The starting design was an 81-residue helical minibinder, modelled against an RNA-binding protein from a Flavobacteriaceae bacterium.

Target sequence: MSKRKFDIQKLSEVITEFSNQKQINPGLYNVRISEIWKNTMGKNILAYTEKVSLKKDKLYVKIKSSALKEELRFGESKITKLLNENIGSNSIKQIVFY

Starting binder sequence: NRFRYDIADLRLEIAKRLIKRAKREARRRGASPRLIRRIDRLERRANRAERLFKRGAPLRILVRSVSAVYKAAGRLVADLD

The two are predicted to dock like this:
């Protein structure tokens, strides 16, 4: 089977179309998701939050306290709903506490 | 304003779980009477906040009541860690 897509012209077309679309700056997007976490969960939980990162449809949240982490896991479904309402879309399907 | 109501409700739920956890830990350790009284006061404040929800209190009152217990519950668990 020959290798199919070494057509440089097709690759150029894909790159051009993608670069014409305005993408949210990744650094600004991460700042926005952290602000949404803070606004939903409050400063008290934020104090134990080490990192917040949205990768595709999963929100990764590093929590310093094992006790808090376990209790937040029980509320994952409700937390997800409220975060998505704050975002204005169903961007988050799951929260992974680590 | 329903969104802010739902945030207050979530925070109260978390606060109640943290208080219950603190109560279990205090019993396991044989906590001092002072710590037990602190946990009991916080539990009463959480119960009061829940009653305010059931009565349909104004959002401002709900948020104030929940914020106080939520902050204190977080501190309580941190003090036990």
């Amino acid at each position: 089977m020959s290798k199919r897509k070494f057509d440089i012209q097709k690759l150029s077309e894909v790159i051009t179309e993608f670069s014409n679309q305005k993408q949210i700056n990744p650094g600004l997007y991460n700042v926005r998701i952290s602000e949404i976490w803070k606004n939903t969960m409050g400063k008290n939980i934020l104090a134990y939050t080490e990192k917040v990162s949205l990768k595709k449809d999963k929100l990764y949240v590093k929590i310093k306290s094992s006790a808090l982490k376990e209790e937040l896991r029980f509320g994952e479904s409700k937390i997800t709903k409220l975060l998505n309402e704050n975002i204005g879309s169903n961007s988050i399907k799951q929260i992974v506490f680590y | 304003n329903r969104f802010r109501y739902d945030i207050a409700d979530l925070r109260l739920e978390i606060a109640k779980r943290l208080i219950k956890r603190a109560k279990r830990e205090a019993r396991r350790r044989g906590a001092s009477p002072r710590l037990i009284r602190r946990i009991d006061r916080l539990e009463r404040r959480a119960n009061r906040a829940e009653r305010l929800f059931k009565r349909g209190a104004p959002l401002r009152i709900l948020v104030r009541s929940v914020s106080a217990v939520y902050k204190a519950a977080g501190r309580l668990v941190a003090d036990l860690d």

The binder lay across a largely helical site using its first and third helices. Helix 1 set Leu10, Ile14 and Leu18 against a hydrophobic patch including target Leu68, Leu72, Ile79 and Leu82, with salt bridges alongside to target Glu70, Glu71 and Lys78. Helix 3 covered target Met41, Asn44, Ile45, Tyr48 and Ala67. All structures and effects on binding described here were computed, not measured. Every swap was made in the binder, and each mutant was built from the running best and compared with it.

## Mutant 1

Gly30 to Asn changed a loop residue with no lasting target contact. The swap was predicted to be harmless but no improvement, and was not kept. Asn30 also stayed clear of the target, which probably explains the tie.

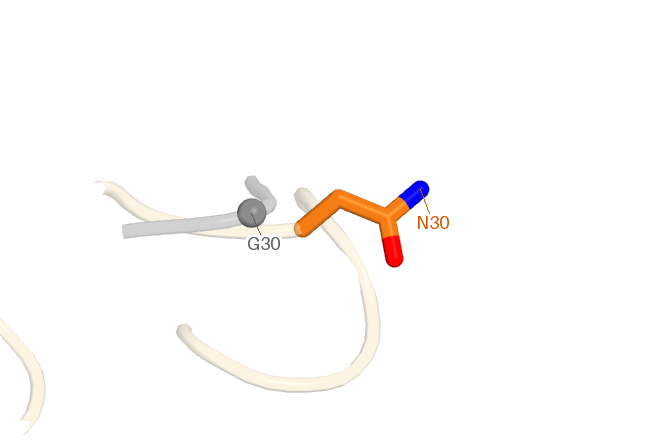
Gly30 to Asn, with no target residue near enough to draw; close-ups show the old side chain in gray, the new in orange and target residues in blue. Throughout, dashed lines are the polar contacts of just the one model drawn; the text follows the consensus of the predictions, so the two can differ.

## Mutant 2

Arg17 to Tyr in helix 1 was paired with Lys71 to Leu in helix 3. Arg17 had formed a salt bridge with target Glu71 and leaned on target Phe74, while Lys71 had rested against target Asn44. The mutant underperformed badly in silico and could not be placed reliably on the target. Losing the salt bridge may have contributed, but the two swaps could not be separated.

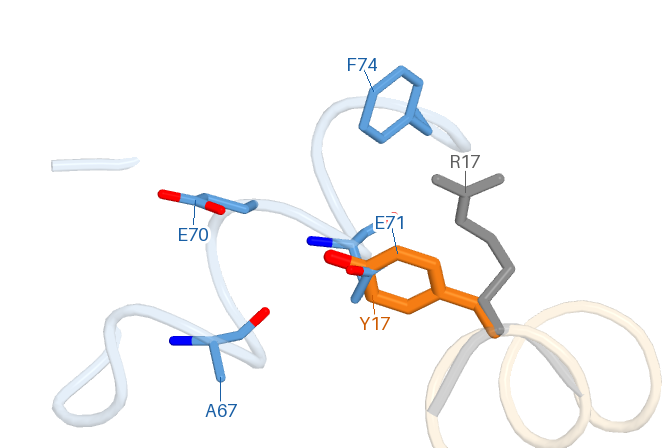
Arg17 to Tyr, overlaid on the earlier pose, near target Ala67, Glu70, Glu71 and Phe74.

## Mutant 3

Arg21 to Tyr replaced a helix 1 residue that lay against target Ala67 and bridged target Glu70 and Glu71. This was predicted to impair binding severely. No dependable pose emerged, plausibly because a neutral ring could not balance the adjacent negative charges.

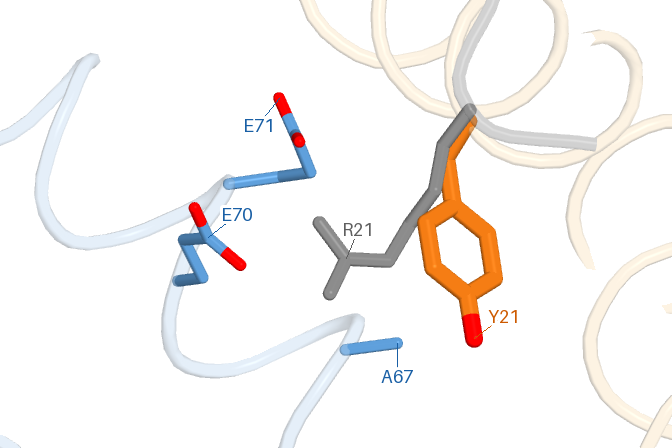
Arg21 to Tyr beside target Ala67, Glu70 and Glu71.

## Mutant 4

Arg11 to Met altered the helix 1 residue that hydrogen-bonded to the backbone of target Asn39 and Thr40. The mutant was far inferior by the score, and its placement was uncertain. Methionine is long and flexible, but its side chain donates no hydrogen bonds, a likely shortcoming here.

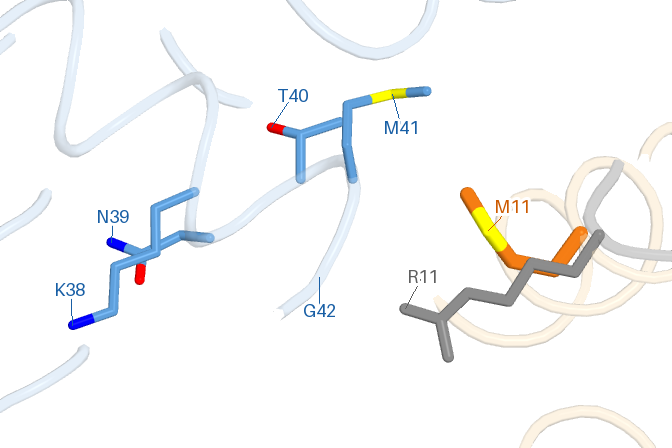
Arg11 to Met beside target Lys38 through Gly42.

## Mutant 5

Arg11 to Lys put another positive residue at the same backbone contact. The swap was predicted to be very harmful, and left no trustworthy pose. Charge alone was apparently insufficient: arginine's flat guanidinium group reaches farther and can engage neighbouring carbonyl oxygens together.

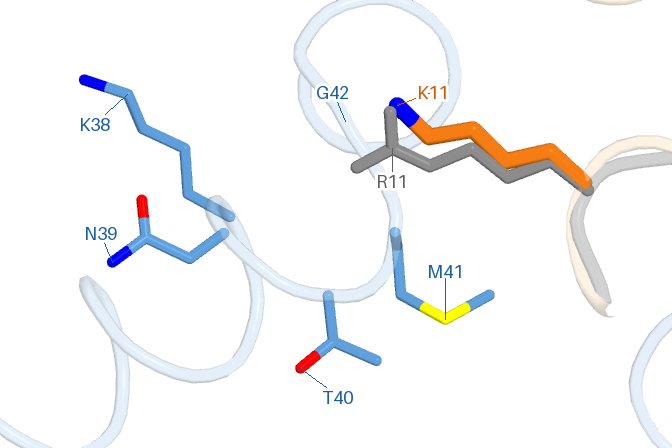
Arg11 to Lys, overlaid on the earlier pose, near target Lys38 through Gly42.

## Mutant 6

Asp6 to Asn changed a helix 1 carboxylate lying close to the like-charged target Glu85. The mutant outperformed the starting design in silico and became the running best. Asn6 only grazed target Leu82 and Glu85, so the gain probably came from easing repulsion while keeping a small polar side chain. Elsewhere, binder Tyr70 gained a backbone hydrogen bond with target Asn44, and binder Asp9 lost its salt bridge to target Lys78.

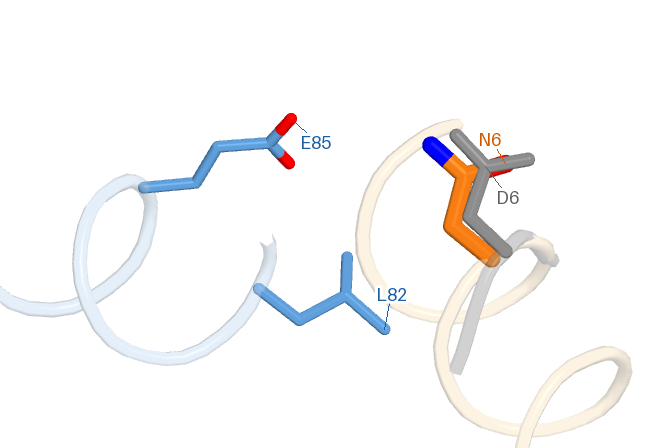
Asp6 to Asn near target Leu82 and Glu85, with the old binder overlaid on the new pose.

## Mutant 7

Phe3 to His was combined with Ala46 to Gly. Phe3, in helix 1, had rested on target Glu85 and Asn86, whereas Ala46, in helix 2, made no persistent target contact. The pair was predicted to improve binding, and both swaps were carried forward.

His3 kept the old contacts, reached target Leu82 and hydrogen-bonded to target Glu85 and Asn86; Gly46 remained off the interface. Binder Ile7 also met target Leu82, and Arg17 and Arg21 added contacts with target Glu71 and Glu70, respectively. A polar ring plausibly suited this polar edge, although neither swap was tested alone.

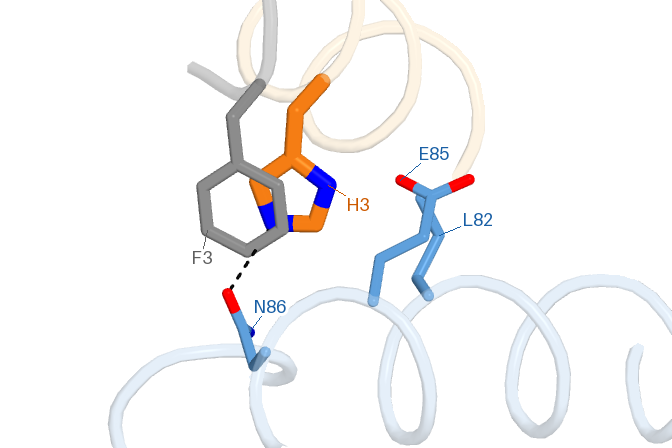
Phe3 to His beside target Leu82, Glu85 and Asn86.

## Mutant 8

Arg11 to Ile revisited the hydrogen bonds to the backbone of target Asn39 and Thr40. This mutant fell far below the running best in silico, with no reliable docking position. A short, branched hydrocarbon presumably left those backbone groups without a partner.

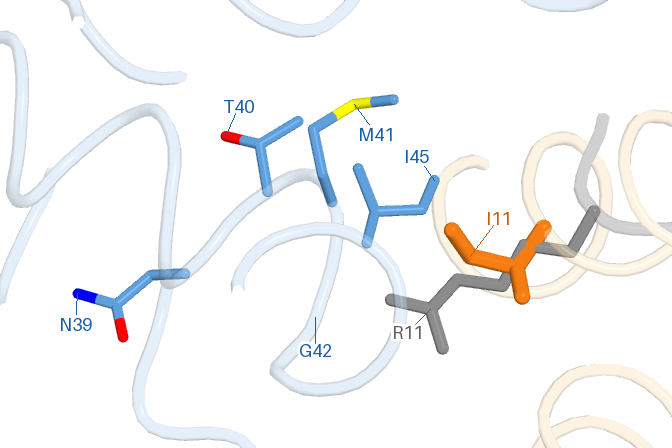
Arg11 to Ile near target Asn39 through Gly42 and Ile45.

## Mutant 9

Arg17 to His changed the residue that spanned target Glu71 and Phe74 and paired with the former's charge. By the score, the mutant was inferior. His17 just brushed target Glu71, and binder Ile7 lost contact with target Leu82. Shorter and mostly uncharged, histidine seemed unable to supply either the salt bridge or the packing.

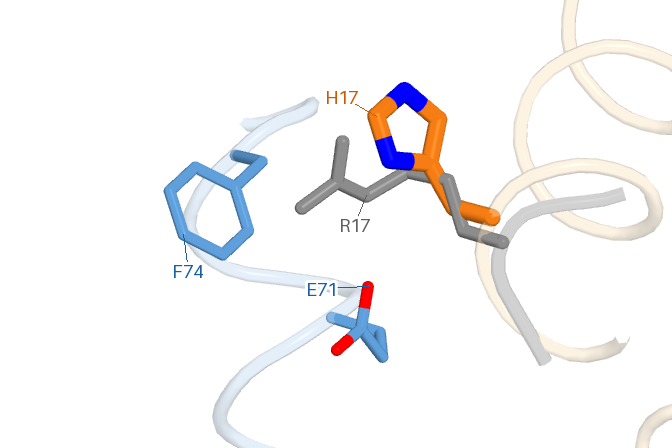
Arg17 to His beside target Glu71 and Phe74.

## Mutant 10

Lys71 to Glu reversed the charge of the binder residue resting against target Asn44. The predicted effect was neutral, and the running best stood. The new glutamate kept that contact, suggesting that charge mattered little there, although binder Ile7 and Arg17 lost packing with target Leu82 and Glu71, respectively.

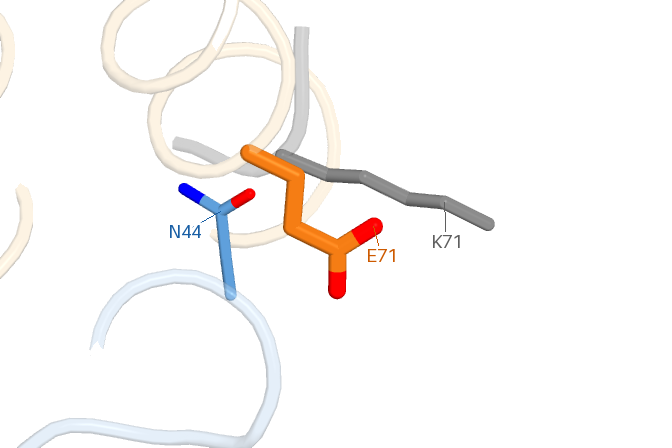
Lys71 to Glu beside target Asn44.

## Mutant 11

Leu10 to Arg replaced a helix 1 residue nestled against target Ile79 and Leu82. Binding was predicted to be greatly impaired, and the complex could not be modelled with confidence. A long, charged side chain probably fitted poorly into this hydrophobic spot.

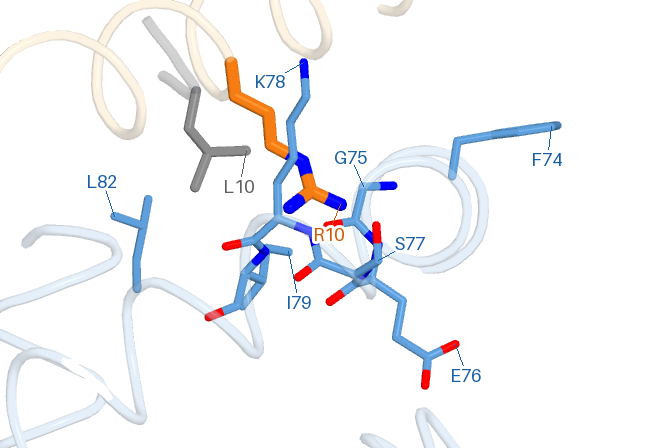
Leu10 to Arg, overlaid on the earlier pose, near target Phe74 through Ile79 and Leu82.

## Mutant 12

Leu10 to Tyr offered an aromatic ring to the same target residues, Ile79 and Leu82. The mutant underperformed by a wide margin in silico and yielded no credible pose. Taken with the arginine result, this suggested a space suited to a compact, nonpolar residue.

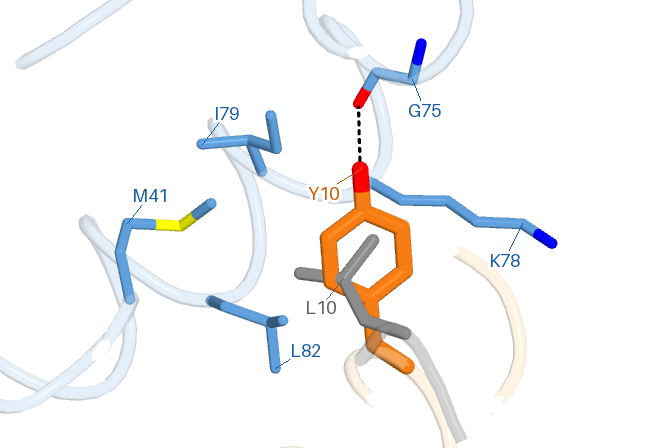
Leu10 to Tyr among target Met41, Gly75, Lys78, Ile79 and Leu82.

## Mutant 13

Asn6 to Ile changed a residue that by now only skimmed target Leu82. The swap was predicted to be strongly harmful, and the binder's position became uncertain. So slight a contact did not explain the loss, but simply lacking a negative charge was evidently not enough here.

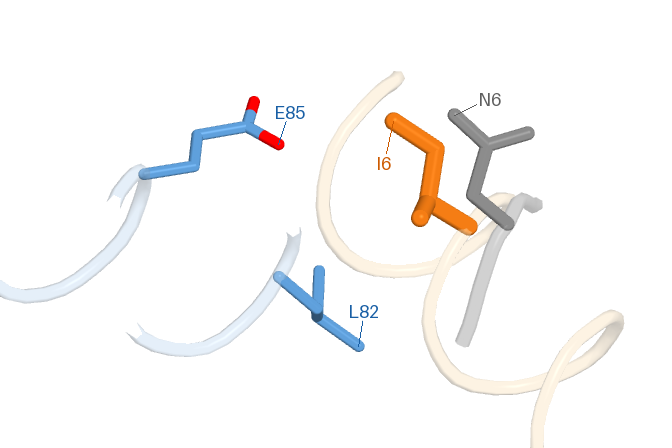
Asn6 to Ile near target Leu82 and Glu85.

## Mutant 14

Arg17 to Ala trimmed the side chain contacting target Glu71 and Phe74 to a methyl group. The result was far inferior by the score. Ala17 scarcely reached target Glu71, and binder His3 and Ile7 both lost their packing against target Leu82. As with histidine, the missing reach and charge were the likely cause.

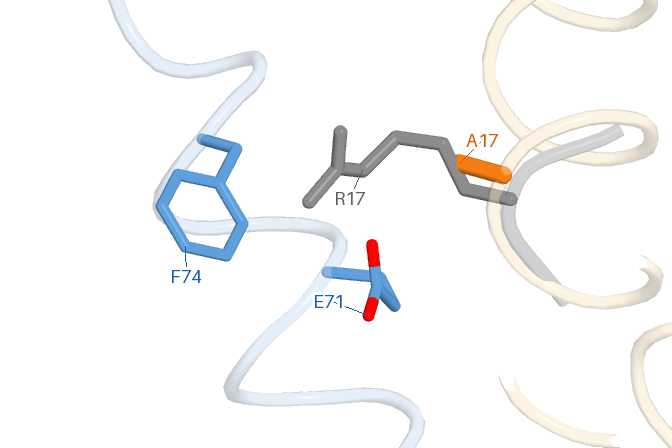
Arg17 to Ala beside target Glu71 and Phe74.

## Mutant 15

His3 to Ile replaced the ring that touched target Leu82 and hydrogen-bonded to target Glu85 and Asn86. In silico, the mutant underperformed heavily. Ile3 retained only a faint contact with target Asn86, consistent with this edge favoring a flat ring, ideally one able to hydrogen-bond.

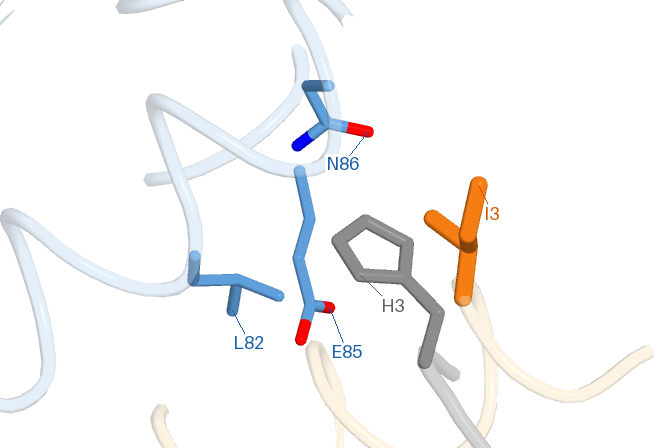
His3 to Ile near target Leu82, Glu85 and Asn86.

## Mutant 16

Tyr70 to Trp and Gly74 to Ala were made together in helix 3. Tyr70 had lain against target Met41 and Ile45 and hydrogen-bonded to the Met41 backbone; Gly74 had made a backbone hydrogen bond with target Tyr48. The combination was predicted to impair binding sharply.

Trp70 kept the hydrogen bond and the Ile45 contact but no longer packed against target Met41, while Ala74 made only marginal contact with target Tyr48. The larger ring may have fitted poorly, though neither swap was isolated.

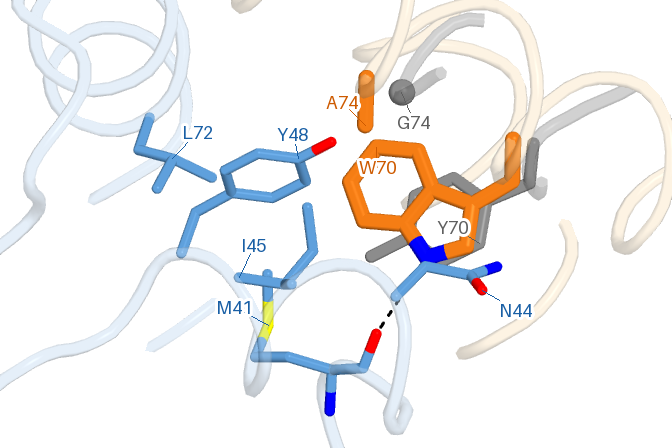
Tyr70 to Trp and Gly74 to Ala near target Met41, Asn44, Ile45, Tyr48 and Leu72.

## Mutant 17

Arg11 to Glu and Arg17 to Asn changed the residues engaging, respectively, the backbone of target Asn39 and Thr40 and the side chains of target Glu71 and Phe74. The mutant was much inferior by the score and had no well-defined pose. Either swap might have sufficed, since single replacements at both positions had already fared poorly.

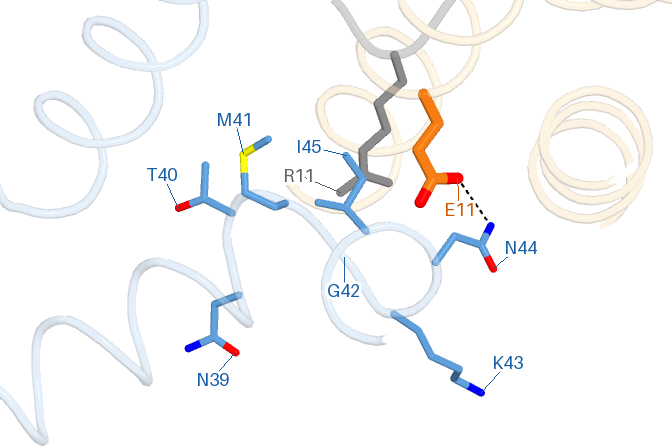
Arg11 to Glu near target Asn39 through Ile45.

## Mutant 18

Gly74 to Val added a branched side chain where helix 3 had offered a backbone hydrogen bond to target Tyr48. The swap was predicted to be helpful and was kept. Val74 nestled among target Asn44, Ile45, Tyr48 and Leu68, apparently filling space that glycine had left empty. This hinted that added bulk at position 74 had not been the problem in mutant 16. Binder Arg24 gained a salt bridge with target Glu71, while Ile7 and Arg17 lost packing with target Leu82 and Glu71, respectively.

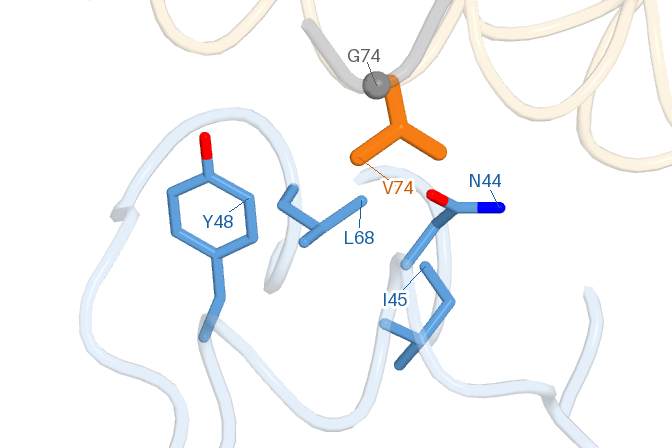
Gly74 to Val among target Asn44, Ile45, Tyr48 and Leu68.

## What the predictions favored

Mutant 18 was the best design overall, carrying Phe3 to His, Asp6 to Asn, Ala46 to Gly and Gly74 to Val. It far outperformed the starting design in silico, and its interface was modelled with confidence.

Final binder sequence: NRHRYNIADLRLEIAKRLIKRAKREARRRGASPRLIRRIDRLERRGNRAERLFKRGAPLRILVRSVSAVYKAAVRLVADLD

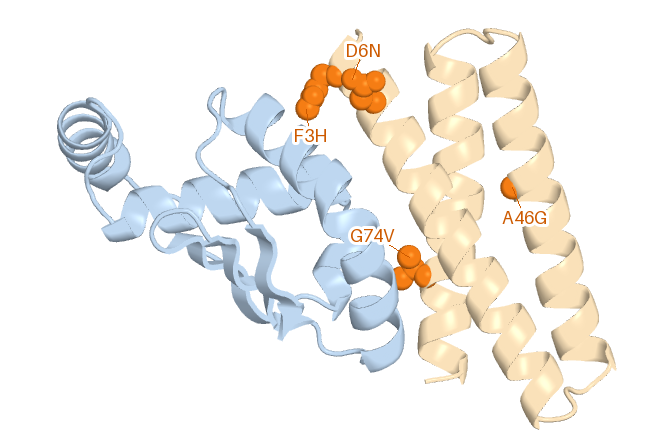
The final complex, with the target in pale blue, the binder in pale orange and side chains that differ from the start as orange spheres.

The predictions favored a compact hydrophobic centre: binder Leu10 against target Ile79 and Leu82, and Val74 against target Ile45, Tyr48 and Leu68. Around it, they favored arginine at binder position 11 for the backbone of target Asn39 and Thr40, and at 17 and 21 for the acidic patch of target Glu70 and Glu71. Near target Glu85 and Asn86, the best design had a hydrogen-bonding histidine at position 3 and a small, neutral, polar residue at 6. Binder Tyr70 was best left against target Met41 and Ile45, though it was only changed as part of a pair. Binder Ile14 and Leu18 added packing, and Asp9 and Glu13 paired with target Lys78, but none of these was varied.

Binder positions 30 and 71 each tolerated a polar swap without gain. The predictions argued against bulky or charged residues at position 10, isoleucine at 3 or 6, a negative charge beside target Glu85, and replacing Arg11, Arg17 or Arg21, with even lysine falling short at position 11.